Student: The target is a bacterial DUF1048 domain-containing protein: MSDIEEYGFISKLIGPKKRWRAYKARVQQLPENYRTAVEAVERYMMHFVPTDNDNDASRFEDLADLFEQAAADGTPIREIVGENPVEFVEAFVQNYTEGGYVPARARKRLTDDIERAAG

The starting nanobody, numbered sequentially along its chain, is: EVQLVESGGGLVQPGGSLTLSCAASGSIYGFLAMAWYRQAPGKKRELVAGITLTGKTKYMDSVKGRFTISRDNAKNSVYLQMNSLRAEDTAVYYCAAGLSTIVSDEDKYKYWGQGTLVTVSS

The predicted pose of the binder on its target:
């Protein structure tokens, strides 16, 4: 009833909403400039359709992994994202999604938000 | 824990070809830059080729036109196709990955493989 049940219990409770909540909690623990950048990227990623439910959750979990490591290393936001945030995000999501058309206003918002986060 | 594992090194004749592969394991996807470095005996380690998450590449001058770096983001892997090999290409080749889009700065690569030996000899 001990370790095996505990691991199985945890695994059964981790569903899509719990993975999303866990991701959001990780983002809230980031330093402010990194959190602002992740939230901008997250907003842009919502324009893309994940290929399945696991890829839907994984893209955000992997985004958190990237920014948590970068923050721990002290990597500046501009060095994470590069000079073209749209190109960065679209390359990032290609592992998890198919298609997607993003309006010009959303592309501009991402660029502006990253500029502010990078300071 | 991120680990980089190189493969594909070996002995090859001058003018021959070889493909190096490097697979990253761990929880991090989408390294912002991946690269191949090499070190010959008695020399400092040098960038051979690097590639960003979006496919932007950089090559050292002596390998440009002969070597091609590529990556498969879905497999979190990077490859180096080496053609027209010369004796001067003999070195230990290292895979590197980083969380920065700056390809040419060795200090920006936080993760390194153990290296794979390439020997170009008759």
């Amino acid at each position: 009833m001990s370790d095996i049940e505990e691991y199985g219990f945890i695994s059964k409770l981790i569903g899509p909403k719990k993975r999303w909540r866990a991701y959001k909690a990780r983002v809230q623990q980031l330093p402010e400039n990194y959190r602002t950048a992740v939230e901008a990227v997250e907003r842009y990623m919502m324009h893309f359709v994940p290929t399945d439910n696991d890829n839907d959750a994984s893209r955000f979990e992997d985004l958190a992994d990237l920014f948590e490591q970068a923050a721990a290393d002290g990597t500046p936001i501009r060095e994470i994202v590069g000079e073209n945030p749209v190109e960065f995000v679209e390359a990032f999501v290609q592992n998890y999604t198919e298609g997607g058309y993003v309006p010009a206003r959303a592309r501009k918002r991402l660029t502006d938000d990253i500029e502010r986060a990078a300071g | 824990e991120v680990q980089l594992v190189e493969s594909g090194g070996g002995l090859v004749q001058p003018g021959g070809s070889l493909t190096l592969s490097c697979a990253a394991s761990g929880s991090i996807y989408g390294f912002l830059a991946m690269a191949w470095y090499r070190q010959a005996p008695g020399k400092k380690r040098e960038l051979v080729a690097g590639i960003t998450l979006t496919g932007k590449t950089k090559y050292m001058d002596s390998v440009k036109g002969r070597f091609t770096i590529s990556r498969d983001n879905a497999k979190n892997s990077v490859y180096l196709q080496m053609n027209s090999l010369r004796a001067e290409d003999t070195a230990v080749y290292y895979c590197a990955a980083g969380l920065s889009t700056i390809v040419s700065d060795e200090d920006k690569y936080k993760y390194w493989g153990q290296g794979t030996l390439v020997t170009v000899s008759s």

Tutor: Every structure and every effect on binding discussed here is computed, not measured.

Student: Would a variant with S100R, in the binder's CDR3, outcompete the starting design for the target?

Tutor: No, it is predicted to lose. Ser100 only grazes the target's Glu79, and with arginine there is no reliable bound arrangement. The long side chain may not fit, and the starting design remains the working design.

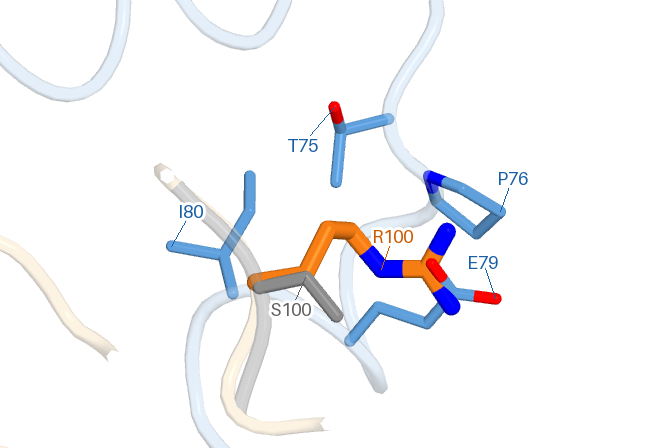
S100R overlaid on the earlier pose, with the old side chain gray, the new one orange, and target residues Thr75, Pro76, Glu79 and Ile80 blue. Only one of the repeated predictions is pictured each time, with dashes for its possible hydrogen bonds; the text counts only contacts that most of the models share.

Student: If T54W were built into CDR2, would it beat the working design?

Tutor: Probably not; it is expected to fall short. Thr54 rests against the target's Glu87, whereas the tryptophan variant cannot be placed with confidence. An indole ring may be too bulky here.

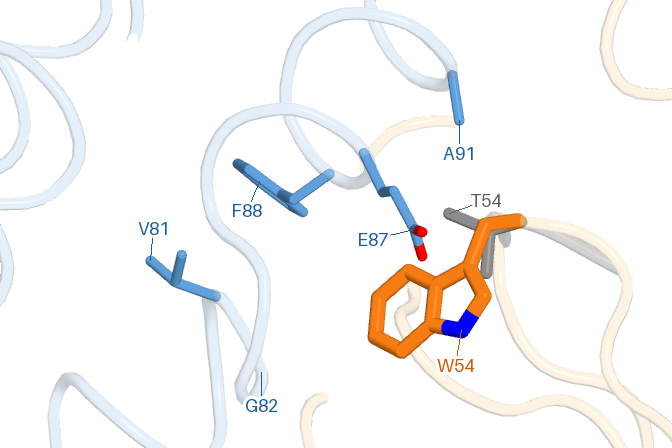
T54W overlaid on the earlier pose, near target residues Glu87, Phe88 and Ala91.

Student: Which way does S100P shift affinity?

Tutor: Downward, by prediction. Serine's light touch on the target's Glu79 gives way to an uncertain complex. Proline removes both the hydroxyl and the backbone NH, and may bend CDR3 unfavorably.

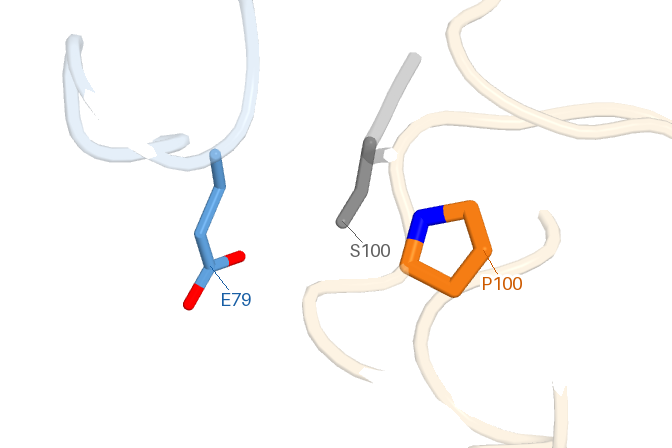
S100P overlaid on the earlier pose, beside the target's Glu79.

Student: Would Y29N, in CDR1, outcompete the working design?

Tutor: Yes, it is predicted to, and the change is kept. Tyr29 lies against the target's Asp62, while the smaller Asn29 only brushes that residue and the target's Tyr96. A backbone hydrogen bond between binder Asn73 and target Asn95 also disappears. These contacts don't explain the gain, though a small polar group may suit the acidic neighbor better than a ring.

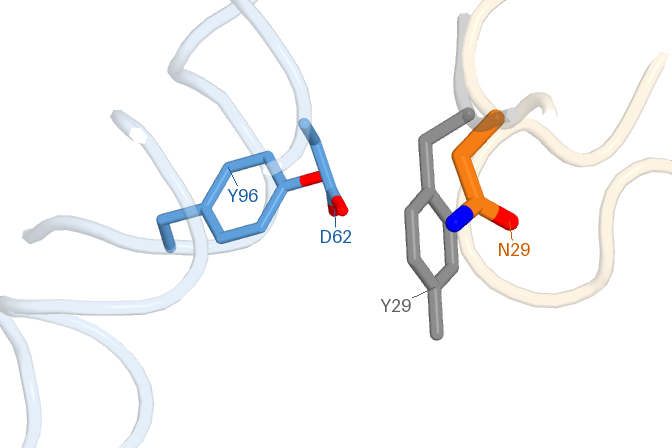
Y29N with target residues Asp62 and Tyr96.

Student: Suppose K108N were made in CDR3. Would it bind better?

Tutor: Probably not; it is expected to fall far short. Lys108 forms a salt bridge with the target's Glu79, and the variant has no dependable pose. Asparagine is shorter and neutral, so losing the charge pair is a likely cause.

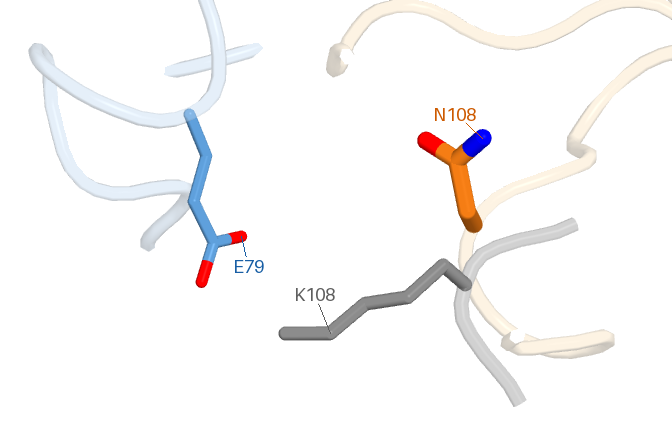
K108N with the target's Glu79.

Student: With Asn29 in place, where does S100R move affinity?

Tutor: Sharply downward, in the prediction. Ser100 now hydrogen-bonds to the target's Glu79, and arginine again leaves the complex unresolved. A positive charge might seem to suit glutamate, but this position appears to need a compact hydrogen-bond donor.

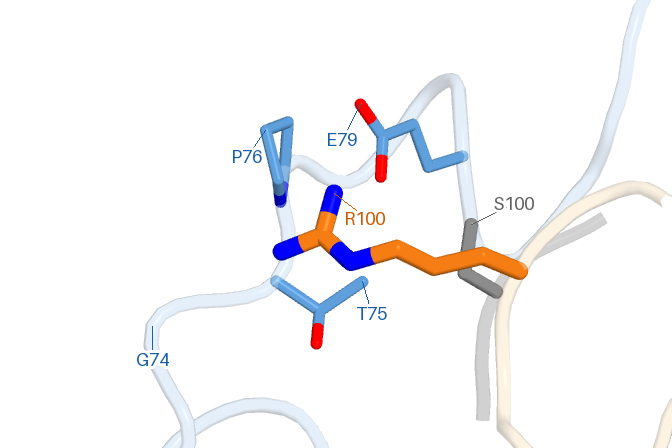
S100R overlaid on the earlier pose, near target residues Gly74, Thr75, Pro76 and Glu79.

Student: Would T101R, next along CDR3, outcompete the working design?

Tutor: No, it is predicted to lose. Thr101 lies against the target's Glu79, pairs with it backbone to backbone, and also hydrogen-bonds to that backbone through its side chain. Arginine keeps the pairing and packing and reaches the target's Ile80 and Gly82, but loses the side-chain bond. Binder Ile28 also leaves target Gln69. The wider reach apparently cannot repay those losses.

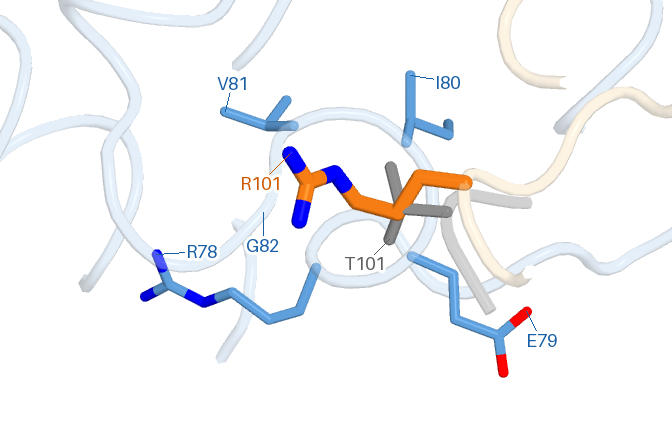
T101R with target residues Arg78 through Gly82.

Student: If L99N were built into CDR3, would it come out ahead?

Tutor: Probably not; its predicted binding is far weaker. Leu99 sits against the target's Gln69, and the asparagine variant finds no convincing placement. The two side chains are roughly alike in shape, which suggests that leucine's nonpolar surface matters.

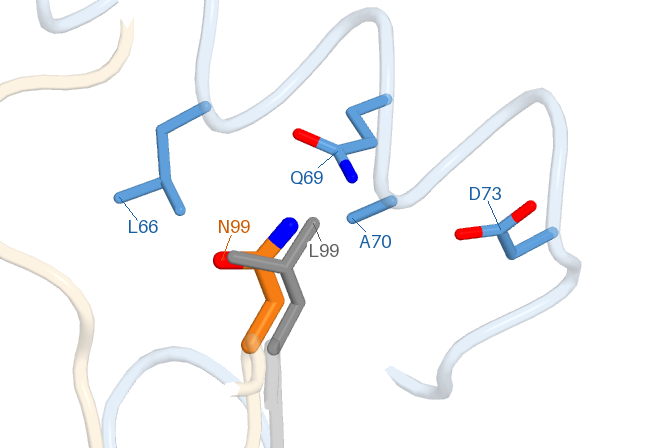
L99N with target residues Leu66, Gln69, Ala70 and Asp73.

Student: In which direction does K58D, in CDR2, shift affinity?

Tutor: Upward; affinity is predicted to rise, so Asp58 joins Asn29 in the working design. Neither lysine nor aspartate makes steady contact with the target, so contacts offer no explanation. Reversing the charge could act indirectly, through electrostatics or loop shape.

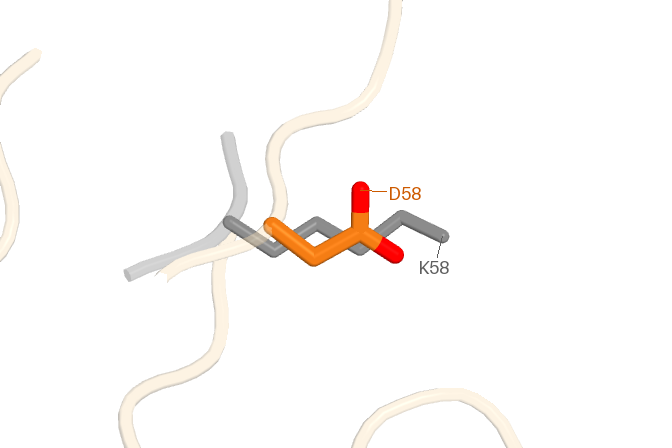
K58D, with no target residue close enough to be drawn.

Student: Would T54R outcompete this working design?

Tutor: No, it is predicted to lose heavily. Thr54 still leans on the target's Glu87, but arginine yields no trustworthy complex despite its complementary charge. Taken with tryptophan, this suggests limited room at position 54.

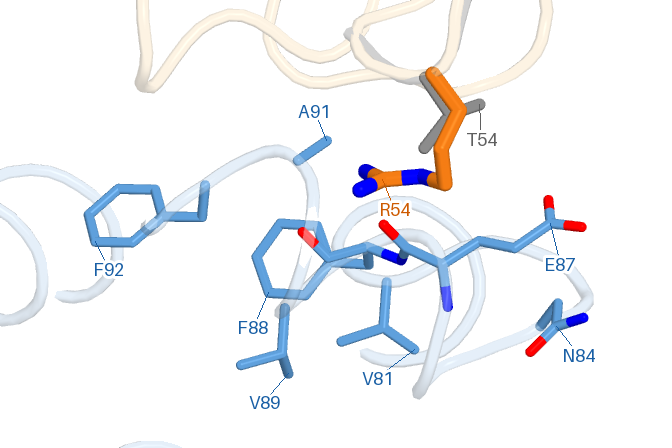
T54R overlaid on the earlier pose, near target residues Asn84, Glu87, Phe88 and Ala91.

Student: Assuming L53E were made in CDR2, would it bind more tightly?

Tutor: Probably not; it is expected to be far weaker. Leu53 nestles against Phe88 and Phe92 on a target helix, while the glutamate variant has no clear binding mode. Burying a carboxylate against those aromatic rings would probably be costly.

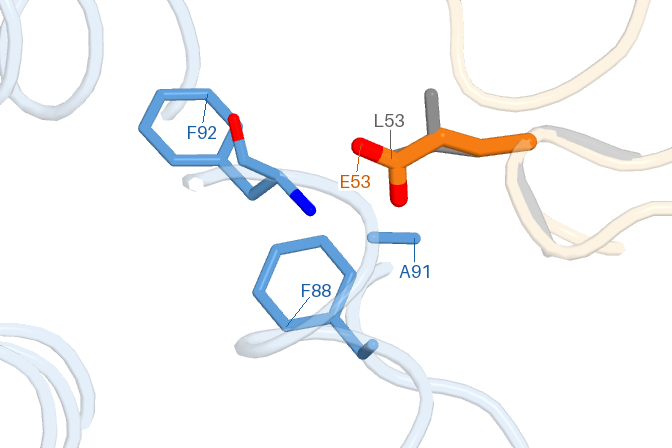
L53E overlaid on the earlier pose, near target residues Phe88, Ala91 and Phe92.

Student: Which way does S100P move affinity in the Y29N/K58D background?

Tutor: Steeply downward, by prediction. Ser100 donates a hydrogen bond to the target's Glu79, and with proline the placement is again uncertain. Proline cannot donate that bond, and its ring may also distort the loop.

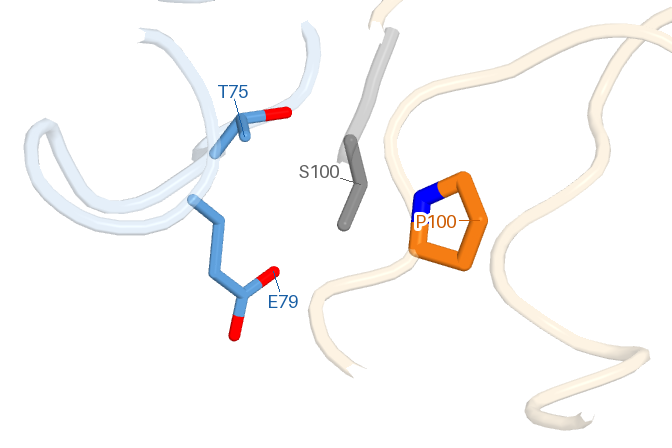
S100P overlaid on the earlier pose, near target residues Thr75 and Glu79.

Student: Would S100D outcompete the working design?

Tutor: No, it is predicted to lose by a wide margin, with no reliable pose. Aspartate replaces serine's donor with a negative charge that likely repels the target's Glu79. None of the replacements tried here offers serine's small, neutral hydroxyl.

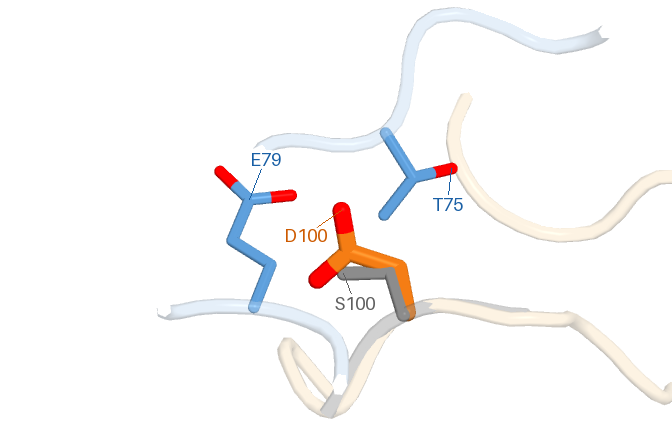
S100D overlaid on the earlier pose, near target residues Thr75 and Glu79.

Student: If L99Y were built, would it beat the working design?

Tutor: Probably not; it is expected to trail far behind. At this step Leu99 touches the target's Leu66, Gln69 and Ala70 and has a backbone hydrogen bond with its Thr75. Tyrosine keeps only Leu66 and Gln69, and binder Ile28 loses Gln69. Binder Asn29 gains packing and a hydrogen bond with target Tyr96, and binder Lys110 a salt bridge with target Asp73, but these don't compensate. With asparagine also faring poorly, the site seems to prefer a medium-sized aliphatic group.

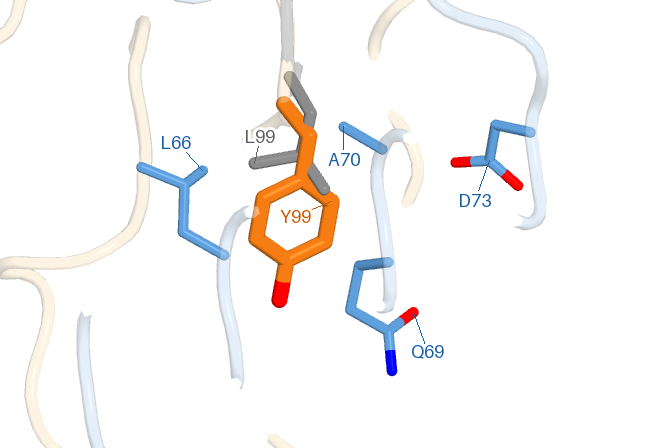
L99Y with target residues Leu66, Gln69, Ala70 and Asp73.

Student: Where does L32P, in CDR1, take affinity?

Tutor: Strongly upward, in the prediction, and the change is kept. Leu32 contacts the target's Leu66, Ile80 and Phe88; proline retains Leu66 and Ile80. Binder Ile28 gains target Asp65 and Leu66, and binder Leu53 gains target Ala91, although Leu99 loses its bond to target Thr75. Proline may stiffen CDR1 in a shape that seats its neighbors better while still covering nonpolar surface.

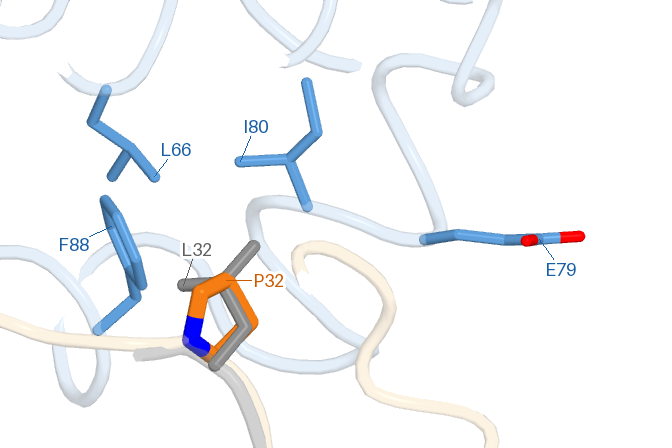
L32P with target residues Leu66, Glu79, Ile80 and Phe88.

Student: Would I28H, also in CDR1, outcompete the working design?

Tutor: No, it is predicted to lose. Ile28 spans the target's Asp65, Leu66 and Gln69, and histidine misses Gln69. Binder Asn29 also comes away from target Asp62, while binder Lys110 gains packing and a salt bridge with target Asp73. A flat, polar ring may follow this helix less well than branched isoleucine.

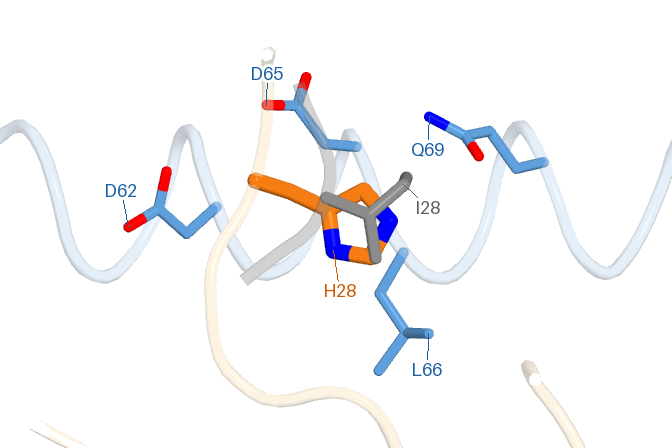
I28H with target residues Asp62, Asp65, Leu66 and Gln69.

Student: Which design is best overall?

Tutor: Y29N/L32P/K58D, which has a confidently modelled interface and is predicted to bind far better than the start: EVQLVESGGGLVQPGGSLTLSCAASGSINGFPAMAWYRQAPGKKRELVAGITLTGKTDYMDSVKGRFTISRDNAKNSVYLQMNSLRAEDTAVYYCAAGLSTIVSDEDKYKYWGQGTLVTVSS

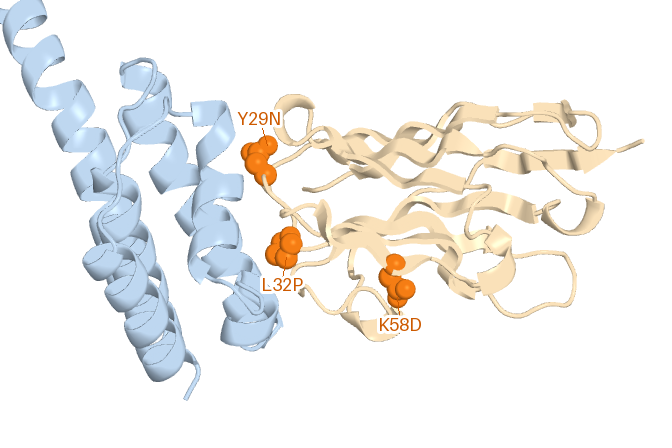
The final complex, with the target pale blue, the binder pale orange and the Y29N/L32P/K58D side chains as orange spheres.

Student: What does this target want from a binder?

Tutor: The predictions favor moderately sized nonpolar side chains against its helices. Binder Ile28 covers target Asp65, Leu66 and Gln69; Pro32 covers Leu66 and Ile80; Leu53 covers Phe88, Ala91 and Phe92; and Leu99 covers Gln69 and Ala70.

They also favor a CDR3 that surrounds the target's Glu79, with hydrogen bonds from Ser100 and Thr101, packing from Ile102 and a positive charge from Lys108. Elsewhere on the binder they prefer small polar residues at 29 and 54, and aspartate over lysine at 58, for unclear reasons.

They disfavor bulk at binder positions 54, 100 and 101, polar or charged replacements at 28, 53 and 99, an acid at 100, and loss of the charge at 108. Proline depends on its setting: it is favored at 32, against nonpolar surface, and disfavored at 100, where serine supplies a hydrogen bond.